Antibody swaps against an acyl-carrier protein

The target is an acyl-carrier protein from Bacillaceae, possibly a single domain of it: MAVVIKEAIFTIFAEVLELEENEITFDFSKEEHSEWDSVNSLRLFTNIEEELDVRLDMNAFMNAATIREVVALVEAQQA

The starting antibody Fv, with its heavy chain (HC) and light chain (LC) each numbered sequentially: VH: QVQLQHSGGGLEQPGGSLRISCAASGFPVSRHSMSWVRQAPGKGLQWVSTITRIIGRRHYADSVRGRFTVSRDTSKNMVYLQMNSLRVEDTALYYCVKGDRGSHFWGQGTLVTVSS VL: DIQMTQSPATLSVSPGETVTLSCRASQSTFYYYAWYRHKAGQAPMILVSGFFGHISGAPARFSGSGYGTEFTLTITSLQSEDFAVYYCLQEFRSPETFGQGTKVEVK

Co-folded model of the target and the binder:
Amino acid sequence: MAVVIKEAIFTIFAEVLELEENEITFDFSKEEHSEWDSVNSLRLFTNIEEELDVRLDMNAFMNAATIREVVALVEAQQA
Amino acid sequence: QVQLQHSGGGLEQPGGSLRISCAASGFPVSRHSMSWVRQAPGKGLQWVSTITRIIGRRHYADSVRGRFTVSRDTSKNMVYLQMNSLRVEDTALYYCVKGDRGSHFWGQGTLVTVSS
Amino acid sequence: DIQMTQSPATLSVSPGETVTLSCRASQSTFYYYAWYRHKAGQAPMILVSGFFGHISGAPARFSGSGYGTEFTLTITSLQSEDFAVYYCLQEFRSPETFGQGTKVEVK
Repeated sequence: MAVVIKEAIFTIFAEVLELEENEITFDFSKEEHSEWDSVNSLRLFTNIEEELDVRLDMNAFMNAATIREVVALVEAQQA
Repeated sequence: QVQLQHSGGGLEQPGGSLRISCAASGFPVSRHSMSWVRQAPGKGLQWVSTITRIIGRRHYADSVRGRFTVSRDTSKNMVYLQMNSLRVEDTALYYCVKGDRGSHFWGQGTLVTVSS
Repeated sequence: DIQMTQSPATLSVSPGETVTLSCRASQSTFYYYAWYRHKAGQAPMILVSGFFGHISGAPARFSGSGYGTEFTLTITSLQSEDFAVYYCLQEFRSPETFGQGTKVEVK
């Protein structure tokens, strides 16, 4: 379950941000990657909810600084 | 100009099979979630199935799970609903729908009639 | 499944009137809801959603409000094309479910 979620989130980030999957890691961060801006944060939010059939807290998602944090938010909804 | 053109509707017997299709123009089906929604005669709207745009996860209403399969062919820009083990209660106008929450464009629908 | 219950079932009104349609969810859907207009012989049209608000392309006379279990659609100054069936939809939990519809008809 956790491995499937991580892989899906990496794929969603790569698609939405228009990057290669090999550029996506757990430590991928807003601070270091200007592609993860406010517009793309909204796109990521809606795509993650639709693709994984989860409902996330918007404030918690927008405050996440790394993909590791996003994965944790999604995994908490699966539990 | 977004258009969704339906085909494949018709009359079937209970227990039969039918595939209905939705041809998209003005956008690639690979970049949008695509759904099927139906309306039985004299009834309201009922969501049937969705295929998501990135992962391609397939979701179904309980009433059709195991009998219906949603799929897409990105090279032909088509969405399909394969309907097996048809029942009389599957009789409805079937709409192909582009998009997810708040993002949407509906085709005109194709009628599927299941009767003995 | 989350049930969506609309009221009234039928509303008889005159053109130019302002009306409010109601939808109640059996459990909280937060802001995951939408309203549709379905005119006979045409495809349904989305009007408002909880997430996006008023939908681009929908007539400005439609407005929605609500959060949780209670939602409303307000139509100001009804036009001839507004005599139709209206559906609310929840998108919070699979399966997504529509209300049974409210028919708005000419008095």

All structures and binding changes described here come from computational prediction, and none is an experimental observation.

Problem: What happens to predicted affinity when HC I55N/D100R is introduced into the starting design, our first parent sequence?

Solution: It falls sharply. In the parent, HC Ile55 rests against target Ala8, Thr11, Ile12 and Glu51, and HC Asp100 lies against target Glu50. The mutant cannot be placed reliably on the target. Polar Asn may suit that partly greasy patch poorly, though the long Arg could also be responsible.

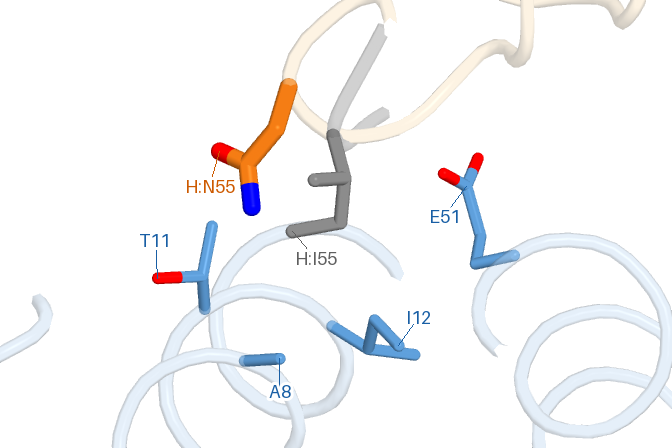
HC I55N overlaid on the parent pose near target Ala8, Thr11, Ile12 and Glu51, with the old side chain gray, the new one orange and the target's residues blue. The close-ups each come from a single predicted structure, whose polar contacts are dashed; the discussion ignores those that don't recur across predictions.

Problem: Would the HC R53K/I55L mutant be expected to bind more weakly than the parent sequence, or more strongly?

Solution: More strongly, most likely. HC Lys53 keeps the hydrogen bonds to target Asn47 and Glu51 but loses Arg's salt bridge to Glu15. HC Leu55 retains target Thr11 and Glu51 while giving up Ala8 and Ile12. These losses do not explain the gain. Both swaps carry forward into the new parent sequence.

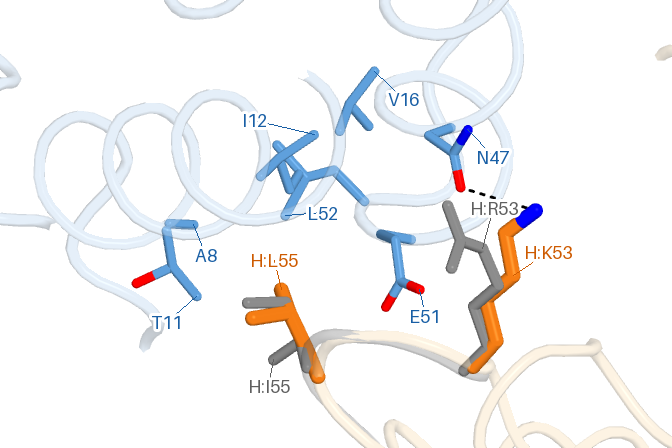
HC R53K/I55L among target Ala8, Thr11, Ile12, Asn47 and Glu51.

Problem: Would replacing the parent sequence with HC K53D/R101F improve our hit?

Solution: No, a major setback is predicted, with no dependable pose. HC Lys53 hydrogen-bonds to target Asn47 and Glu51, and HC Arg101 forms a salt bridge with target Glu49. Removing positive charges and adding a negative one probably works against this acidic surface.

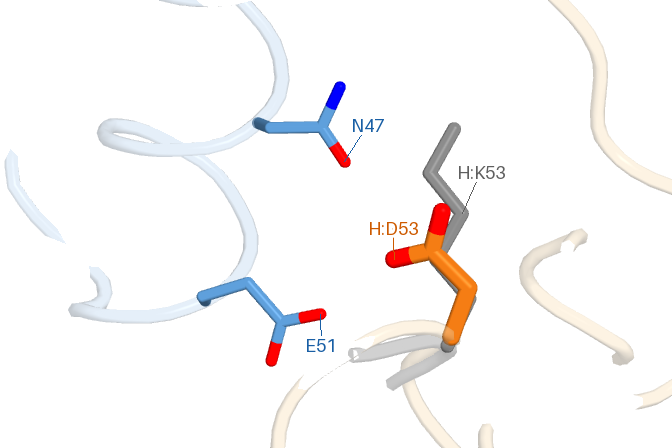
HC K53D beside target Asn47 and Glu51.

Problem: How does modelled affinity respond to HC I54L/LC F92W?

Solution: It falls. HC Leu54 meets target Ile12, Glu15, Asn47 and Glu51 just as Ile does, and LC Trp92 keeps Phe's contact and backbone hydrogen bond with target Arg55. Altered branching or a larger ring may fit less well, but the contacts offer no explanation.

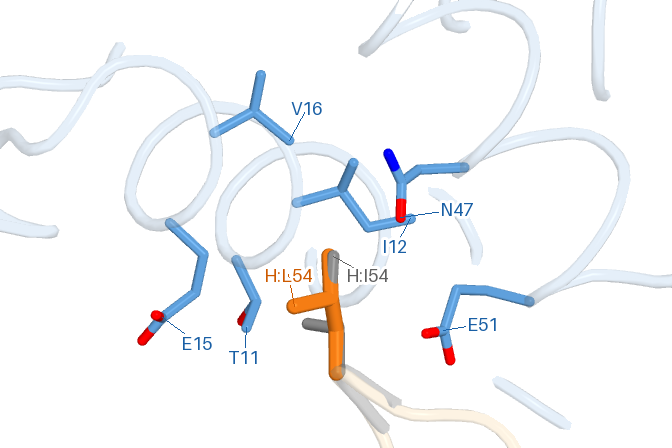
HC I54L near target Ile12, Glu15, Asn47 and Glu51.

Problem: Is HC G56L/LC F92I predicted to bind more weakly than the parent sequence, or more strongly?

Solution: Probably neither; they are roughly equal. HC position 56 only grazes target Glu51, as either Gly or Leu. LC Ile92 preserves the contact and backbone hydrogen bond with target Arg55, suggesting that an aromatic ring is dispensable there in this pose. The parent stays.

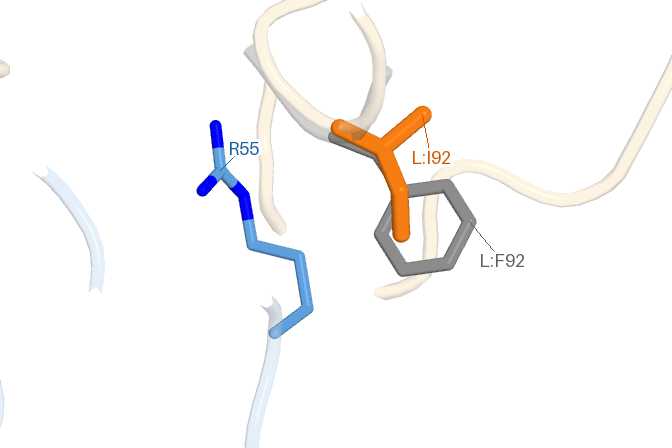
LC F92I next to target Arg55.

Problem: Would moving to HC T52Y/LC F92M give us a better hit?

Solution: No, the model predicts a setback. HC Tyr52 still touches target Glu50 and Glu51 but loses Thr's hydrogen bond to Glu51. The binder shifts, LC Met92 leaves target Arg55 for Phe45 and Thr46, and both HC Arg101 and LC Tyr32 lose their polar links to target Glu49. The new packing apparently fails to compensate.

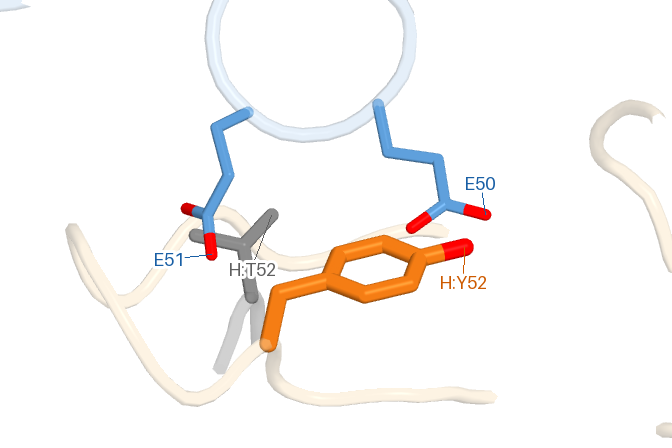
HC T52Y beside target Glu50 and Glu51.

Problem: What does introducing HC S33R/LC Y32N do to predicted affinity?

Solution: Affinity rises. HC Ser33 hardly reaches target Glu50, whereas Arg lies along it and forms a salt bridge. LC Tyr32 contacts target Glu49 and Arg55, while the smaller Asn hydrogen-bonds to Thr46 instead. The pose shifts, so that HC Lys53 gains a salt bridge to target Glu15 and HC Arg101 loses its bridge to Glu49. Better charge pairing may contribute, although neither swap is tested alone. Both join the parent sequence.

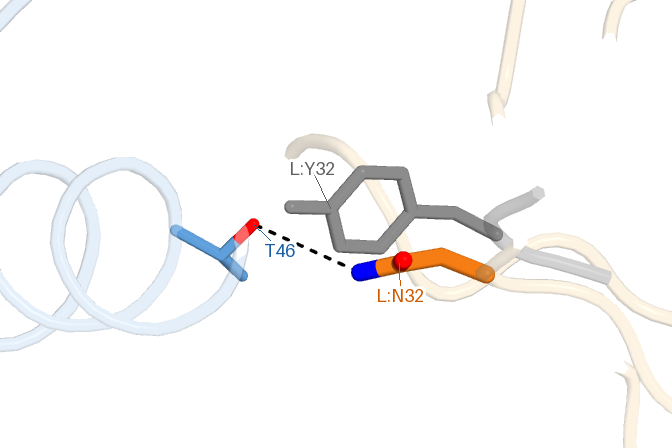
LC Y32N near target Thr46, with the old binder overlaid on the new pose.

Problem: Should we expect weaker or stronger binding from HC G99T/LC N32Y?

Solution: Much weaker, most likely, and its position on the target is uncertain. HC Gly99 has no lasting target contact, while LC Asn32 hydrogen-bonds to target Thr46. Tyr32 is accommodated in earlier designs, so it may suit only the earlier pose, or Thr99 may distort a loop that needs Gly's flexibility.

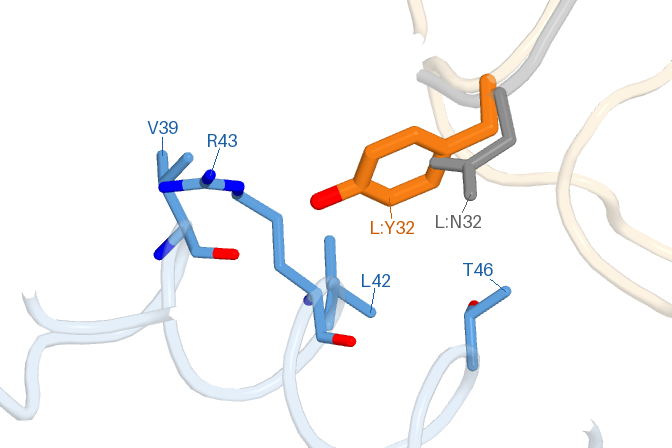
LC N32Y overlaid on the parent pose near target Val39, Leu42, Arg43 and Thr46.

Problem: Would exchanging the parent sequence for HC R31Y/R57K improve the hit?

Solution: No, it is predicted to be a lateral change. HC Arg31 only brushes target Glu15, and Tyr makes no persistent contact. HC Lys57 stays against target Glu51 and Asp53, losing Arg's contact with Met1 but adding a salt bridge to Asp53. These differences may be minor or may cancel, and the parent is kept.

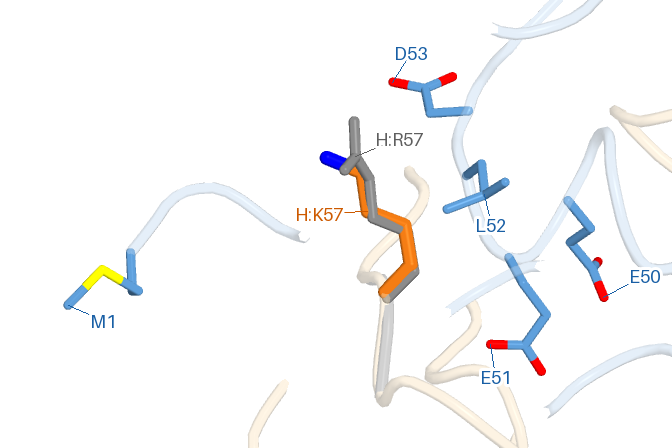
HC R57K near target Met1, Glu51 and Asp53.

Problem: What happens to computed affinity with HC L55W/LC R93W?

Solution: It drops steeply, and no reliable pose emerges. HC Leu55 sits against target Glu51 and Leu52. LC Arg93 lies against target Phe45 and Arg55, forms a salt bridge with Glu49 and hydrogen-bonds to the backbone of Leu56. Trp cannot supply that charge, and its bulk may crowd either site.

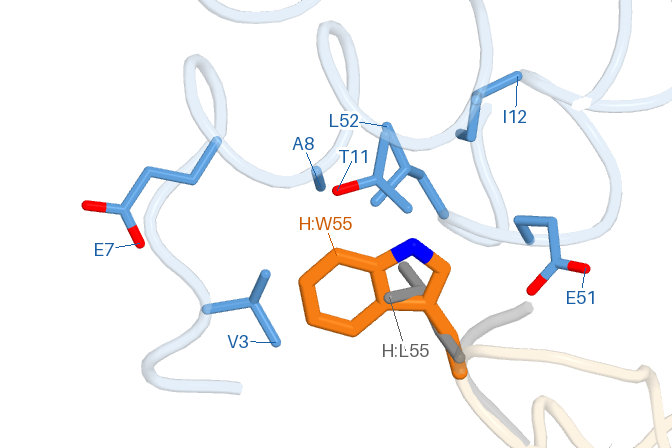
HC L55W overlaid on the parent pose near target Ala8, Thr11, Ile12, Glu51 and Leu52.

Problem: Would HC I54Y/LC F92N bind more weakly or more strongly than the parent sequence in the model?

Solution: More weakly, most likely. HC Tyr54 keeps Ile's contacts with target Ile12, Glu15 and Glu51 but loses Thr11. LC Phe92 now rests against target Phe45 and Met58, and Asn gives up both while still hydrogen-bonding to Thr46. Reduced nonpolar contact is a plausible cause.

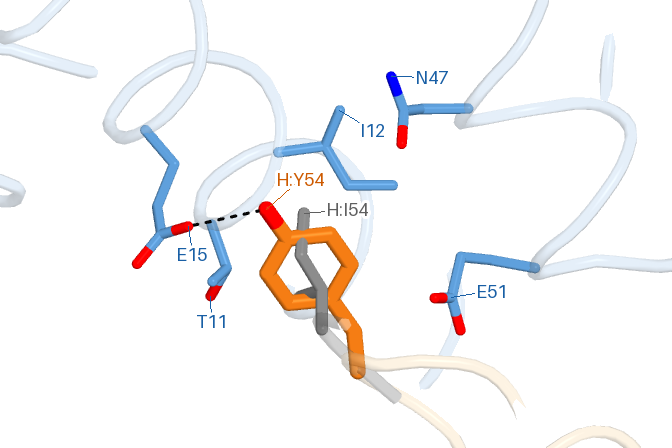
HC I54Y near target Thr11, Ile12, Glu15 and Glu51.

Problem: Would adopting LC F30L/R93Y improve our hit?

Solution: No, a large setback is predicted, without a trustworthy pose. LC Phe30 covers target Leu42 and Met58, a greasy patch that Leu may fill less well. LC Tyr93 cannot reproduce Arg's salt bridge to target Glu49. Either swap could account for the loss.

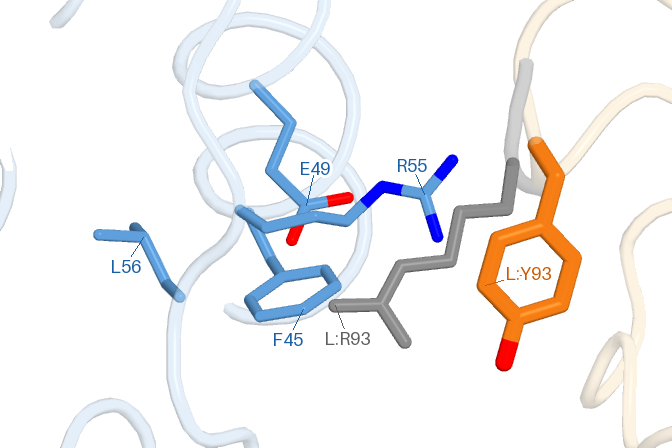
LC R93Y overlaid on the parent pose near target Phe45, Glu49, Arg55 and Leu56.

Problem: Where does predicted affinity go when HC L55N/LC R93E is introduced?

Solution: It falls a long way, and the model cannot settle on a pose. HC Asn55 puts a polar group where Leu meets target Leu52. LC Glu93 puts a negative charge where Arg pairs with target Glu49, so repulsion is a likely contributor.

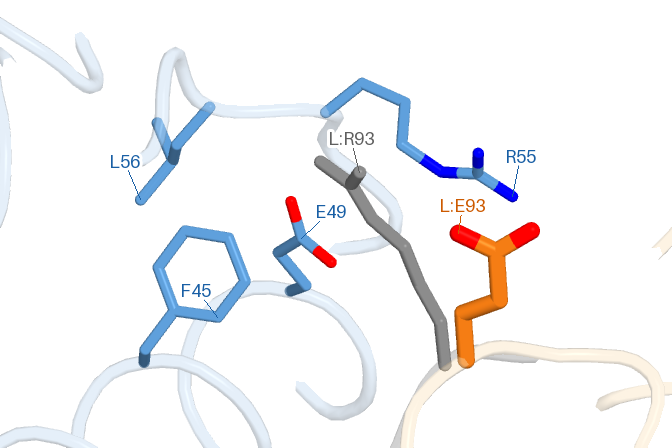
LC R93E overlaid on the parent pose near target Phe45, Glu49, Arg55 and Leu56.

Problem: Is weaker or stronger binding expected for HC R33L/G56Q?

Solution: Weaker, most likely. HC Leu33 scarcely reaches target Glu50, and Arg's salt bridge disappears. HC Gln56, like Gly, only skims target Glu51. Since position 56 takes Leu in an earlier mutant with no net cost, the lost charge pair is the likelier cause.

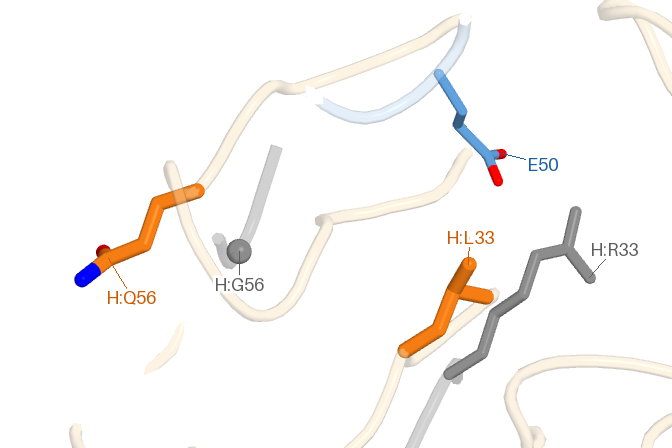
HC R33L/G56Q shown with target Glu50.

Problem: Would HC R31K/LC R93E be an improvement on the parent sequence?

Solution: No, the prediction is a severe setback. LC Glu93 loses Arg's interactions with target Phe45, Glu49 and Leu56, and only grazes Arg55. The binder shifts, with HC Lys31 gaining a salt bridge to target Glu15 as HC Lys53 loses its own. Glu93 might be expected to attract target Arg55, but it forms no bridge, which suggests that pairing with Glu49 matters more.

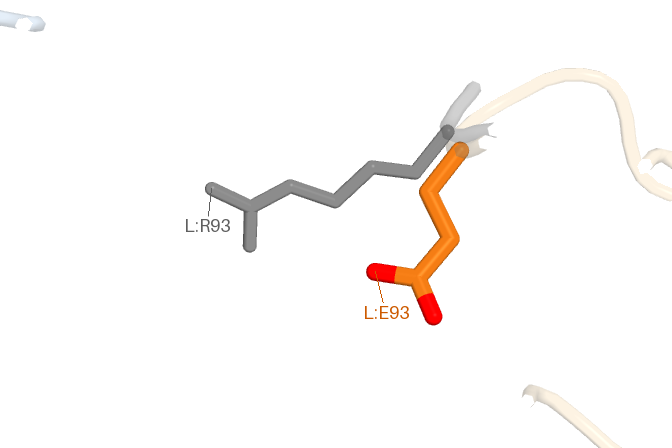
LC R93E with the old binder overlaid on the new pose and no target residue close enough to draw.

Problem: What happens to modelled affinity on introducing HC K53L/LC E91T?

Solution: It declines. HC Leu53 keeps the backbone hydrogen bond to target Glu51 but cannot form Lys's salt bridge to Glu15. LC position 91 has only a glancing contact with target Thr46 either way. The missing positive charge seems the likelier cause, even though an unfavorable approach of LC Glu96 to target Glu50 also disappears.

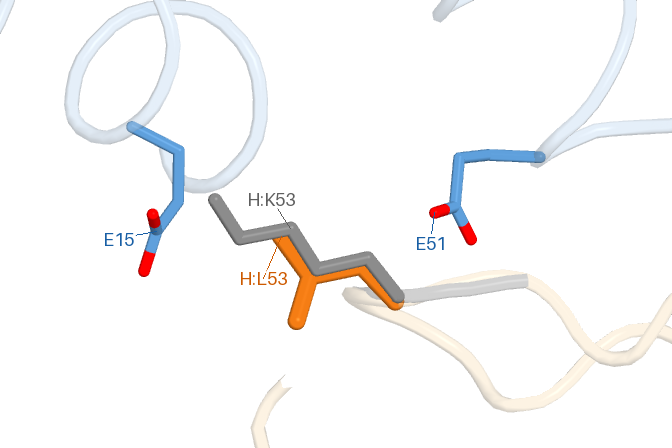
HC K53L beside target Glu15 and Glu51.

Problem: Would HC R31I/I54P be predicted to bind more weakly or more strongly?

Solution: Far more weakly, most likely. HC Ile31 loses only Arg's faint contact with target Glu15. HC Pro54 keeps target Thr11 but loses Ile12, Glu15 and Glu51, including the backbone hydrogen bond. Pro has no backbone NH to donate and may also reshape the loop, as neighboring HC Thr52 and Leu55 lose contacts too.

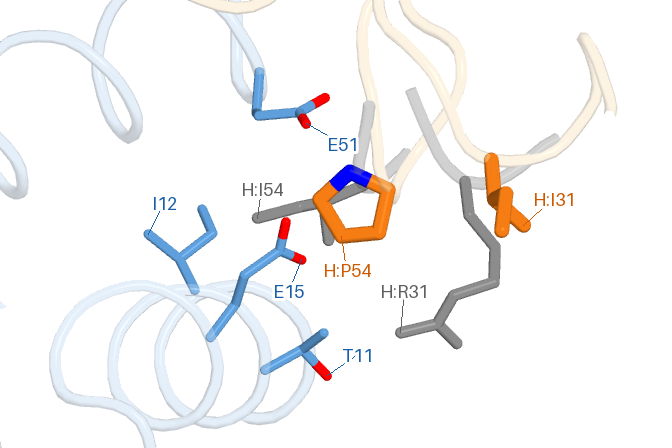
HC R31I/I54P with target Thr11, Ile12, Glu15 and Glu51.

Problem: Would switching to HC T52M/I54M improve our hit?

Solution: No, a setback is expected. HC Met52 touches target Glu50 and Glu51 but lacks the hydroxyl that Thr bonds to Glu51. HC Met54 trades target Glu15 for Ala8. HC Lys53 and Leu55 also lose their backbone hydrogen bonds to target Glu51, suggesting that the loop's hold on this carboxylate has loosened.

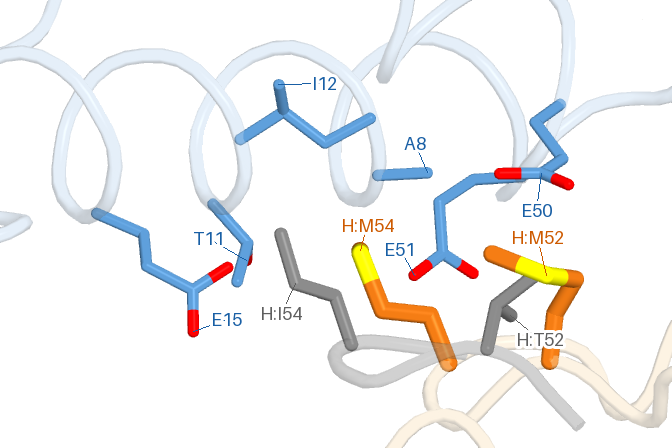
HC T52M/I54M among target Ala8, Thr11, Ile12, Glu15, Glu50 and Glu51.

The best design overall carries HC S33R/R53K/I55L and LC Y32N. It is predicted to bind far better than the start, with moderate confidence in the modelled interface: VH: QVQLQHSGGGLEQPGGSLRISCAASGFPVSRHRMSWVRQAPGKGLQWVSTITKILGRRHYADSVRGRFTVSRDTSKNMVYLQMNSLRVEDTALYYCVKGDRGSHFWGQGTLVTVSS VL: DIQMTQSPATLSVSPGETVTLSCRASQSTFYNYAWYRHKAGQAPMILVSGFFGHISGAPARFSGSGYGTEFTLTITSLQSEDFAVYYCLQEFRSPETFGQGTKVEVK

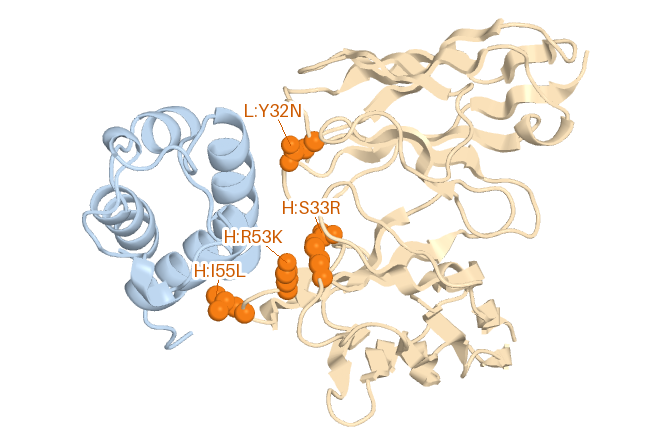
The final complex, with the target pale blue, the binder pale orange and side chains that differ from the start as orange spheres.

What does this target want from a binder? Every mutant pairs two swaps, so preferences at single positions are inferences. The predictions favor positive side chains facing the target's acidic helical surface: HC Arg33 and Arg101 at Glu50, HC Lys53 at Glu15, and LC Arg93 at Glu49. They also favor an HC loop that cradles target Glu51, using the small hydroxyl side chain of Thr52 and the backbone of residues 53 to 55.

Around these polar anchors, the predictions favor medium-sized aliphatic residues, with HC Ile54 against target Thr11 and Ile12 and HC Leu55 against Leu52. On the light chain they favor hydrophobic side chains, Phe30 and Phe92, over target Leu42, Phe45 and Met58, and the small polar Asn32 at Thr46. HC positions 31, 56 and 57 appear more tolerant.

The predictions argue against acidic or neutral replacements for the basic anchors, especially LC Arg93. They also disfavor larger residues at HC 52, Pro at HC 54, and Asn or Trp at HC 55.